Side-chain replacements in a minibinder against a clostridial peptidoglycan binding domain protein

The target is the peptidoglycan binding domain protein of Clostridium symbiosum.

Target sequence: MKTQREVKEYALAAKDWIYVWGANGEPLTQVLINRLYRDYGSASYPLSYYNNKLASGAGKMAADCSGFMMPLSGYDDTAHGYYNACVQKGVIGGLPSDKICLVFKRNSSGRMYHIGIYLGDGTVAEMASSAANYQHKSMYGAGWTHWGRPKWIDYSDAVDPHKCILDLDIPLPSLVKGHQCGYVKTLQQLLAARGYDTNGVDGVFGAGTEAAVAQFQAAAGVKVNYPGTVGAKTWAALFKG

Starting minibinder sequence: MKTFNESKKETIEAVEKALEEGSSGEKEVTVPNEYAFTFALLAQWYIKEKGYKNVKSITIIYEDD

The two are predicted to dock like this:
Amino acid sequence: MKTQREVKEYALAAKDWIYVWGANGEPLTQVLINRLYRDYGSASYPLSYYNNKLASGAGKMAADCSGFMMPLSGYDDTAHGYYNACVQKGVIGGLPSDKICLVFKRNSSGRMYHIGIYLGDGTVAEMASSAANYQHKSMYGAGWTHWGRPKWIDYSDAVDPHKCILDLDIPLPSLVKGHQCGYVKTLQQLLAARGYDTNGVDGVFGAGTEAAVAQFQAAAGVKVNYPGTVGAKTWAALFKG
Amino acid sequence: MKTFNESKKETIEAVEKALEEGSSGEKEVTVPNEYAFTFALLAQWYIKEKGYKNVKSITIIYEDD
């Protein structure tokens, strides 16, 4: 069991990790790649793939997307398996914006094929791919489709009725049509409270939200290069008043 | 259940009280869970707008649904 603070510290400490297919947060060595090739070798992951990873990253910690979870969870699973084991879960618009959660990408067949750690601040840490390795970046525009709370995170530091500690450096991201995240839900709440129709408050930046933003910008005199998109001037106008 | 506008008013009042106290501690407001992140961002924006730099955190208490 890991607290939310411990999960965040782990995820941030992984900045120099290298993505290796099949790895579970373990040192990248000849022994490891021999085992991974034996267990996972294929036309897509030939011996040369593993040899190239060792050559470029020997001694670094190695994981694939779901293997990144194994040092926290204590068990090996796929992204889809981790999603199914979550005790609270759903589409990304329901993401608790200030809690450490798992986030997932779902394909058209309904399978979660990718996983990351939402850090409670609008950002995600992930072992992104063989080419990108570790990434820590904004969740919006990144294609996350679902969220889940796993059993192995201790939320006592976030469910204390006396304490929800907020770092006062939460950045306000730019938002456009197609984004799905907790910041879009905030945008929709602010617009709806002012009487603009966003076609729901669901954390999905659709055509209704785009139109509502443009209407607000025009009414409030917010000068923007691209009406219907949200930047710092629009955020400031939304919070003012 | 508090409305969005009632929660907004209480959040601003809590921030103003914290600023008057020069607080290095926590100031509490209770809001519905669905608004918690939004009012955390509102509080952050308001503190920055007033130019205060000695506030380390604001605690928002929210009810689980």

All structures and binding outcomes described here come from computation, not from measurement.

The first mutant carries Tyr62Phe, in the binder's second strand, and predicted affinity is about the same as for the starting design. Tyr62 packs against target Cys164. Phenylalanine keeps that contact and adds packing and a main-chain hydrogen bond with target His162. The hydroxyl appears dispensable, but the starting design remains the current lead.

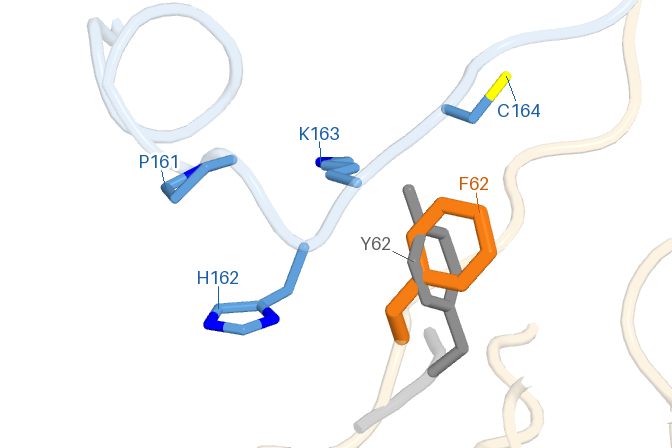
Tyr62Phe beside target His162 and Cys164, with the old side chain in gray (overlaid on the new pose), the new one in orange and target residues in blue. The close-ups each come from a single predicted structure, whose polar contacts are dashed; some don't hold up in repeat predictions, and the text doesn't count them.

Tyr62Val likewise leaves predicted binding essentially unchanged. Valine gives up target Cys164 and instead packs on His162, to which its backbone also hydrogen bonds. Position 62 seems not to require a ring, and the replacement is not kept.

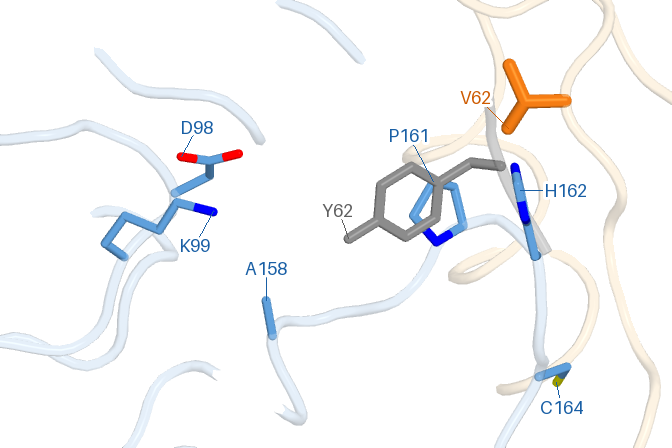
Tyr62Val near target Pro161, His162 and Cys164.

Ile58Phe and Tyr62Phe together are predicted to strengthen binding. Ile58, in the same strand, only grazes target Cys164, Ile165 and Leu166, whereas Phe58 packs on Leu166 and forms a main-chain hydrogen bond with it. Phe62 stays on target Cys164. Since Tyr62Phe alone is neutral, the gain probably involves Phe58 seating the strand more closely, although it is not tested alone. This mutant becomes the current lead.

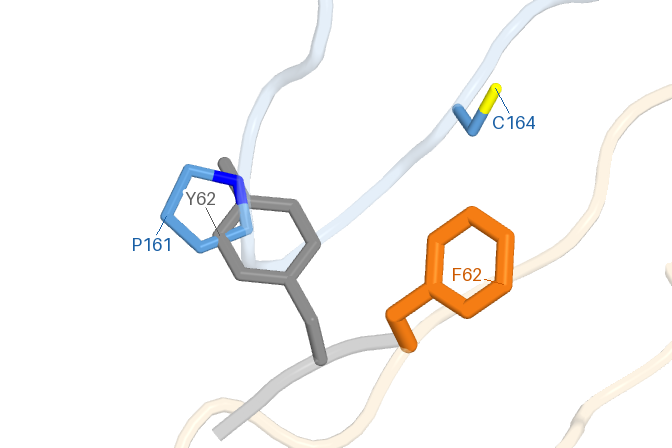
Tyr62Phe near target Pro161 and Cys164, with the old binder overlaid on the new pose.

Phe37Ile with Ala40Pro, both in the binder's second helix, is disfavored by the calculation. Phe37 packs on Gly182 and Tyr183 of a target helix, a surface that isoleucine only brushes. Position 40 loses its faint contact with target Cys164 and Leu166, and the pose shifts. Proline lacks the amide hydrogen that a helix uses, so either replacement could be responsible.

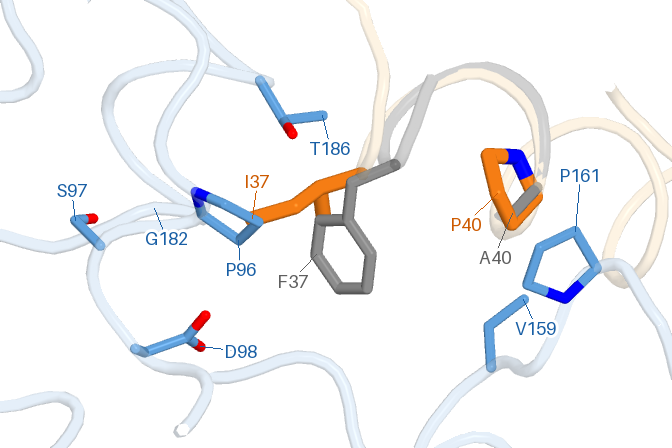
Phe37Ile and Ala40Pro near target Ser97, Gly182 and Thr186, with the old binder overlaid.

With Phe37Ile alone, predicted affinity is also lower than that of the current lead. Isoleucine trades the packing on target Gly182 and Tyr183 for a marginal contact with Thr186, and binder Leu41 loses target Phe239. Glycine leaves a helix surface open for a flat ring to lie on, and a shorter, branched side chain probably cannot cover it.

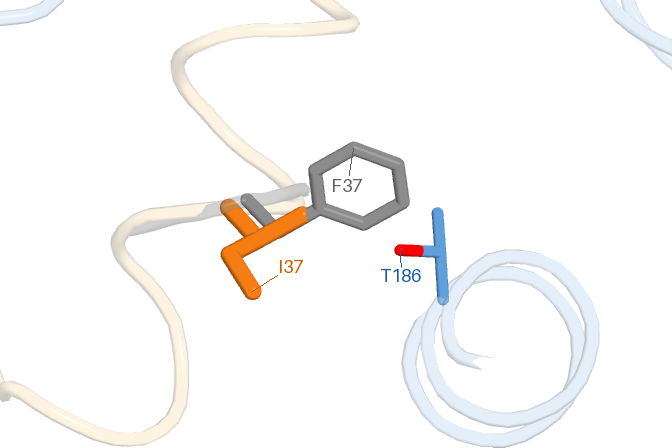
Phe37Ile beside target Thr186, with the old binder overlaid.

Tyr35Asp, in the loop before the second helix, is inferior by the score. Tyrosine packs on target Gln189, and aspartate hydrogen bonds to it instead. However, the backbone of binder Glu34 loses its own bond to Gln189, and binder Thr38 leaves target Leu190. Despite new contacts at binder positions 37 and 62, a small charged group seems a poor substitute for this ring.

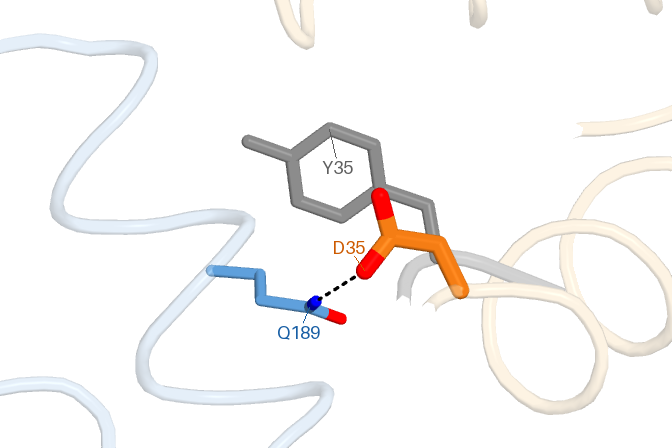
Tyr35Asp beside target Gln189.

The pair Glu34Leu and Phe37Val is predicted to weaken binding. Loop position 34 still bonds to target Gln189, as it does so through its backbone. Val37 loses target Gly182 and Tyr183, while binder Leu41 and Gln44 lose packing on target Phe239 and Ile170, respectively. The resemblance to Phe37Ile points to the missing ring, though Glu34Leu may contribute.

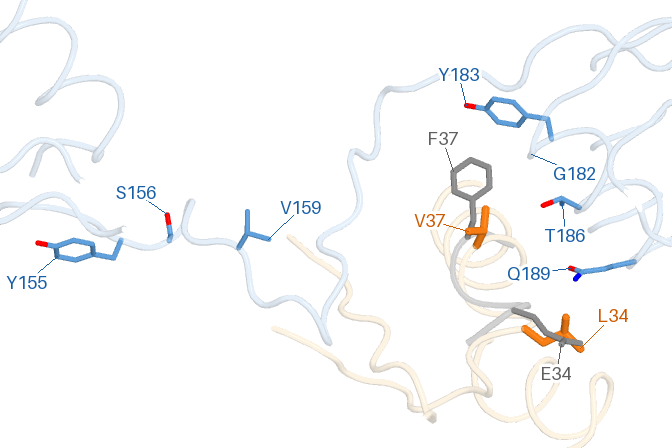
Phe37Val and Glu34Leu near target Gly182, Tyr183, Thr186 and Gln189.

A mutant combining Tyr35Asn, Ala36Trp, Ile60Asp and Phe62Leu is strongly disfavored by the calculation. The complex cannot be modelled reliably, so the new contacts are unknown. In the current lead, Tyr35 rests on target Gln189, Ala36 has no lasting contact, and Phe62 packs on target Cys164. Ile60 pairs its backbone with that cysteine and packs on target Leu166. Placing a charge at this hydrophobic strand position is one plausible cause, but no replacement can be singled out.

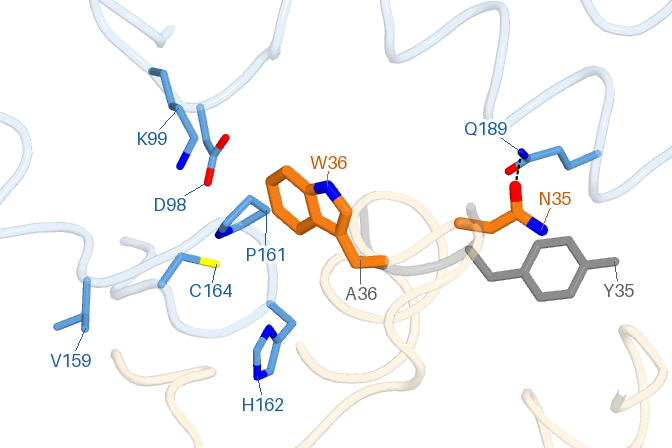
Ala36Trp and Tyr35Asn near target Val159, Cys164 and Gln189.

The combination of Ala40Val, Ala43Thr, Ile47Leu and Tyr52Leu is superior by the score. Both alanines, in the second helix, make only slight contact with the target. Val40 now packs on target Val159 and Cys164, and Thr43 on target Leu166. Leu47 remains marginal, and loop position 52 has no stable contact before or after. Binder Asn5 and Lys8 also gain hydrogen bonds to the target backbone at Ala193 and Lys240, respectively, and binder Phe37 reaches target Ile170. Modestly larger side chains may fill space left by the alanines, but the credit belongs to the group. All four pass into the current lead.

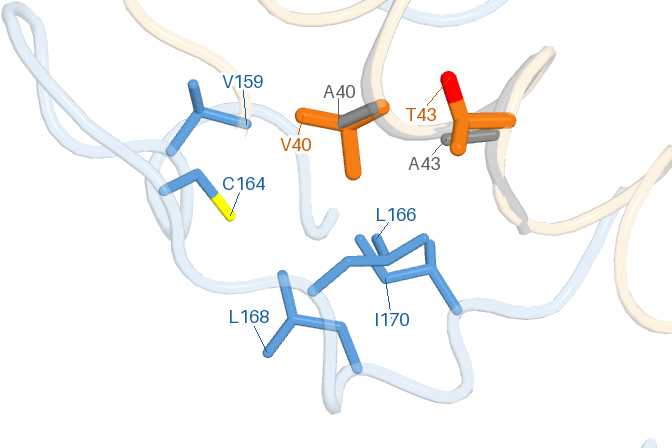
Ala40Val and Ala43Thr near target Val159, Cys164 and Leu166.

Phe37Ile in this new background gives a much lower predicted affinity. The ring here touches target Tyr155, Ser156, Val159 and Ile170 as well as Gly182 and Tyr183, while isoleucine merely grazes Thr186. Binder Lys48 also exchanges a salt bridge with target Asp169 for a bond to the backbone of Leu168. The penalty may be larger than before because the ring has more contacts to lose.

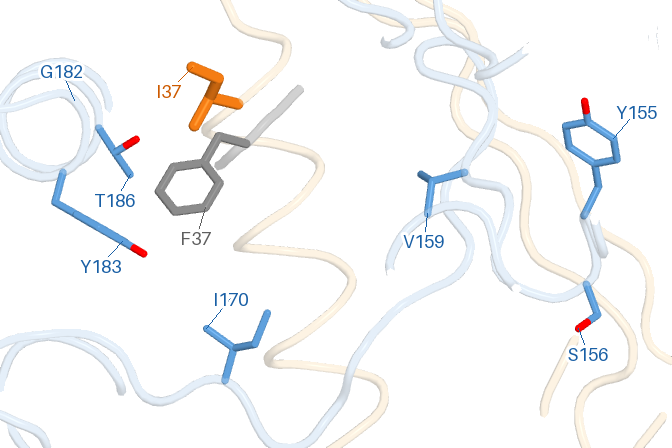
Phe37Ile among target Tyr155, Val159, Ile170, Gly182, Tyr183 and Thr186.

Leu41Ala is predicted to weaken binding greatly. From the second helix, Leu41 fills a largely hydrophobic pocket formed by target Ile170, Leu172, Tyr183, Thr186 and Phe239. Alanine scarcely reaches Leu172 and Phe239, and binder Asn5, Phe37 and Gln44 each lose a contact. A methyl group presumably leaves the pocket underfilled.

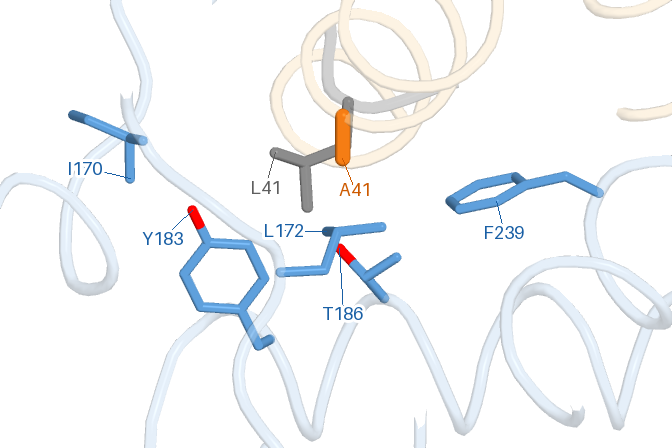
Leu41Ala among target Ile170, Leu172, Tyr183, Thr186 and Phe239.

Thr38Asn with Leu42Tyr is far inferior by the score, and no reliable binding mode emerges. In the current lead, Thr38 hydrogen bonds to target Thr186 and Gln189 while packing on Thr186 and Leu190. Leu42, a helical turn away, lies against target Phe239. Asparagine lacks threonine's methyl group and tyrosine may be too bulky, but their effects cannot be separated.

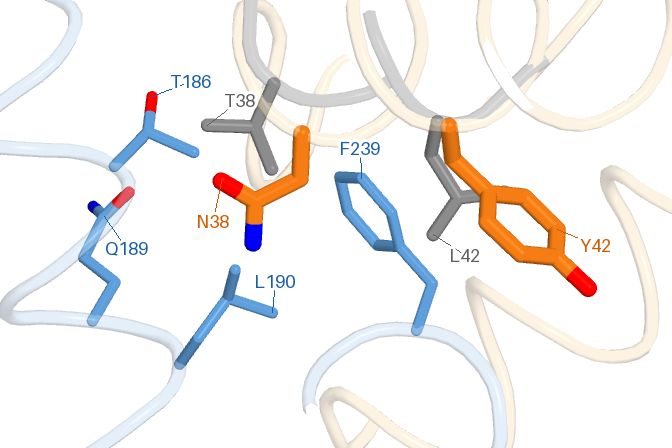
Thr38Asn and Leu42Tyr near target Thr186, Gln189, Leu190 and Phe239.

For Ala36Ser, Thr38Val, Val40Glu and Gln44Tyr together, predicted affinity is far lower, and the binder's placement is again uncertain. Ala36 makes little contact to begin with. Valine removes the hydroxyl with which Thr38 bonds to the target, and glutamate puts a charge where Val40 meets target Val159 and Cys164. Tyrosine removes the Gln44 amide that binds the target backbone at Asp169 and Ile170. Any of these could account for the result.

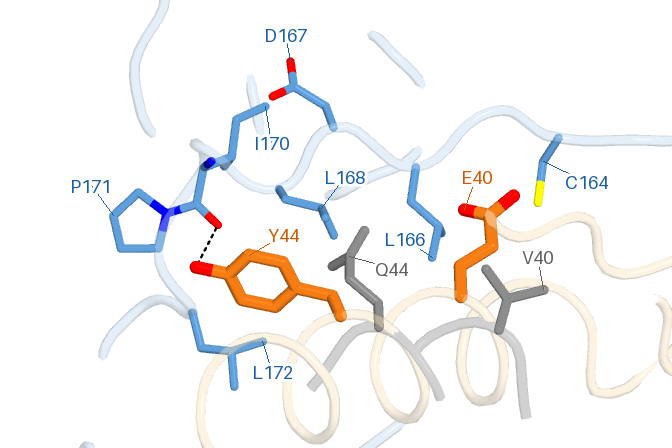
Gln44Tyr and Val40Glu near target Cys164, Leu166, Leu168 and Ile170.

The calculation strongly disfavors Val40Pro. Proline retains target Cys164 but not Val159. Binder Phe37 loses target Val159 and Ile170, and binder Lys8 loses its bond to target Lys240, with some new packing elsewhere. Because alanine and valine are both tolerated here, distortion of the helix is a likelier explanation than size.

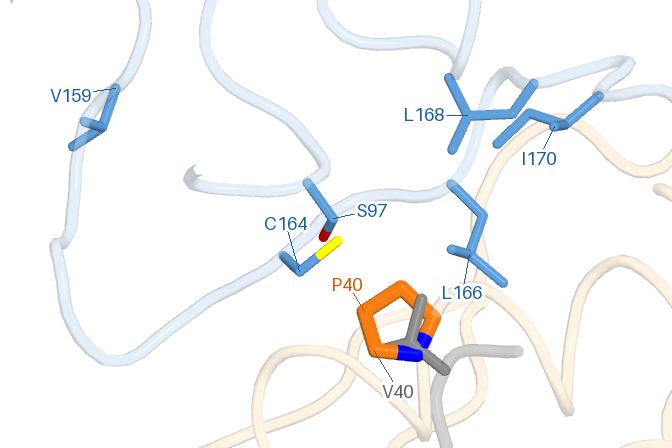
Val40Pro near target Val159, Cys164 and Leu166.

Leu19Tyr, in the binder's first helix, is predicted to strengthen binding. Neither residue makes a lasting contact with the target, so direct interactions do not explain the gain. Elsewhere, binder Asn33 gains a hydrogen bond to target Ser97, and binder Phe37 and Val40 meet target Tyr140, while Phe37 gives up Val159 and Ile170. The effect may be transmitted through the binder's fold. This mutant becomes the current lead.

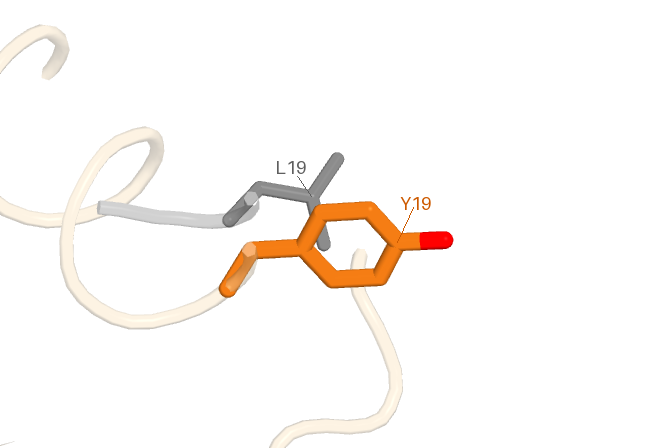
Leu19Tyr, with no target residue close enough to be drawn.

Leu41Ala, made in the Tyr19 background, is far inferior by the score. Of the pocket that leucine fills, alanine only brushes target Phe239, and the bond from binder Asn33 to target Ser97 disappears. Binder Trp45 gains packing on target Leu172, apparently too little to compensate.

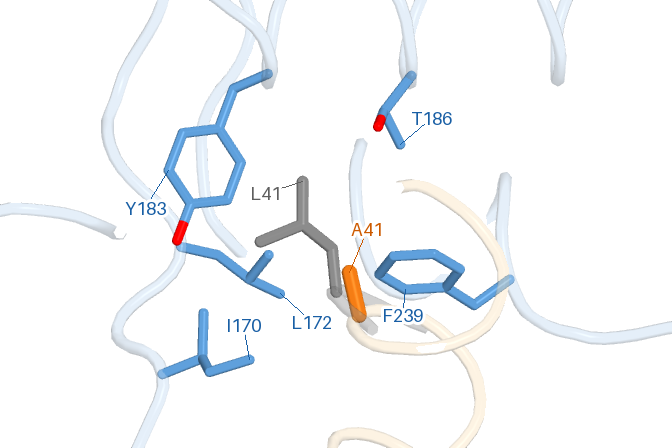
Leu41Ala with target Ile170, Leu172, Tyr183, Thr186 and Phe239.

When Leu41Ala is paired with Thr43Ala, predicted affinity is again much lower. Ala41 keeps only faint contact with target Leu172 and Phe239. Thr43 has no persistent contact in the current lead, and Ala43 just reaches target Leu166. Leu41Ala alone is enough for a large loss, so this mutant says little about position 43.

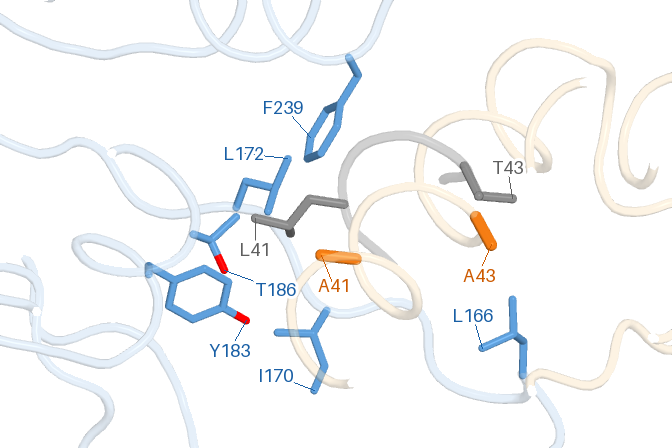
Leu41Ala and Thr43Ala near target Leu166, Leu172 and Phe239.

Gln44Leu, in the second helix, is predicted to weaken binding severely. Glutamine packs along the target loop at Asp169 and Ile170 and hydrogen bonds to the backbone of both. Leucine cannot make these bonds and packs on target Leu168 instead. The pose shifts, and contacts with target Ser97 and Tyr140 are lost. Although its side chains are mostly hydrophobic, this loop appears to need a polar partner for its backbone.

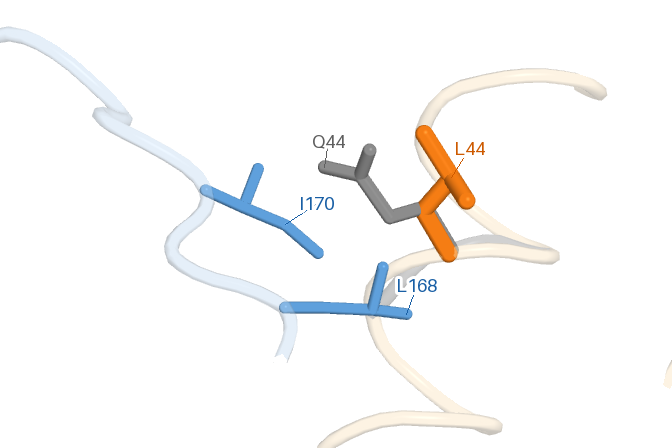
Gln44Leu near target Leu168 and Ile170, with the old binder overlaid.

The best design overall is the Leu19Tyr mutant, which also carries Ala40Val, Ala43Thr, Ile47Leu, Tyr52Leu, Ile58Phe and Tyr62Phe. Its predicted affinity is far higher than that of the starting design, and its interface is modelled with confidence.

Final sequence: MKTFNESKKETIEAVEKAYEEGSSGEKEVTVPNEYAFTFVLLTQWYLKEKGLKNVKSFTIIFEDD

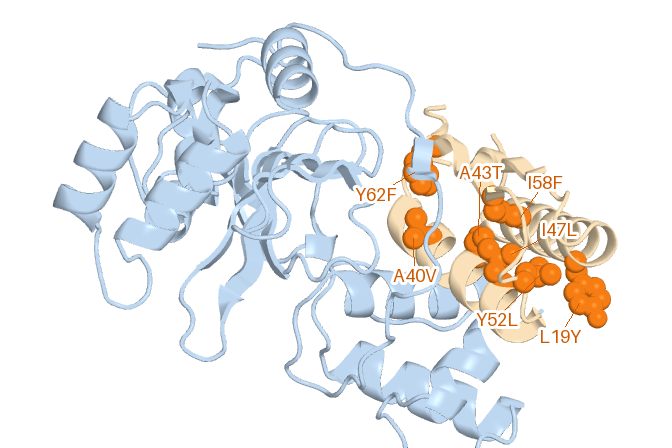
The final complex, with the target in pale blue, the binder in pale orange and side chains that differ from the start as orange spheres.

Against this target, the predictions favor a binder helix with three main anchors: an aromatic ring at position 37 over target Gly182 and Tyr183, leucine at 41 in the pocket bounded by target Ile170, Leu172 and Phe239, and glutamine at 44 bonding to the target backbone at Asp169 and Ile170. They also favor keeping Tyr35 on target Gln189. Binder Thr38 and Leu42 appear worth preserving, and Val40, Thr43 and Phe58 belong to favored combinations, but the evidence for these comes from grouped replacements. Position 62 tolerates tyrosine, phenylalanine or valine, and Tyr19 seems to help indirectly. The calculations argue against aspartate at 35, branched aliphatic residues at 37, proline at 40, shrinking Leu41, and trading the hydrogen bonds of Gln44 for hydrophobic packing.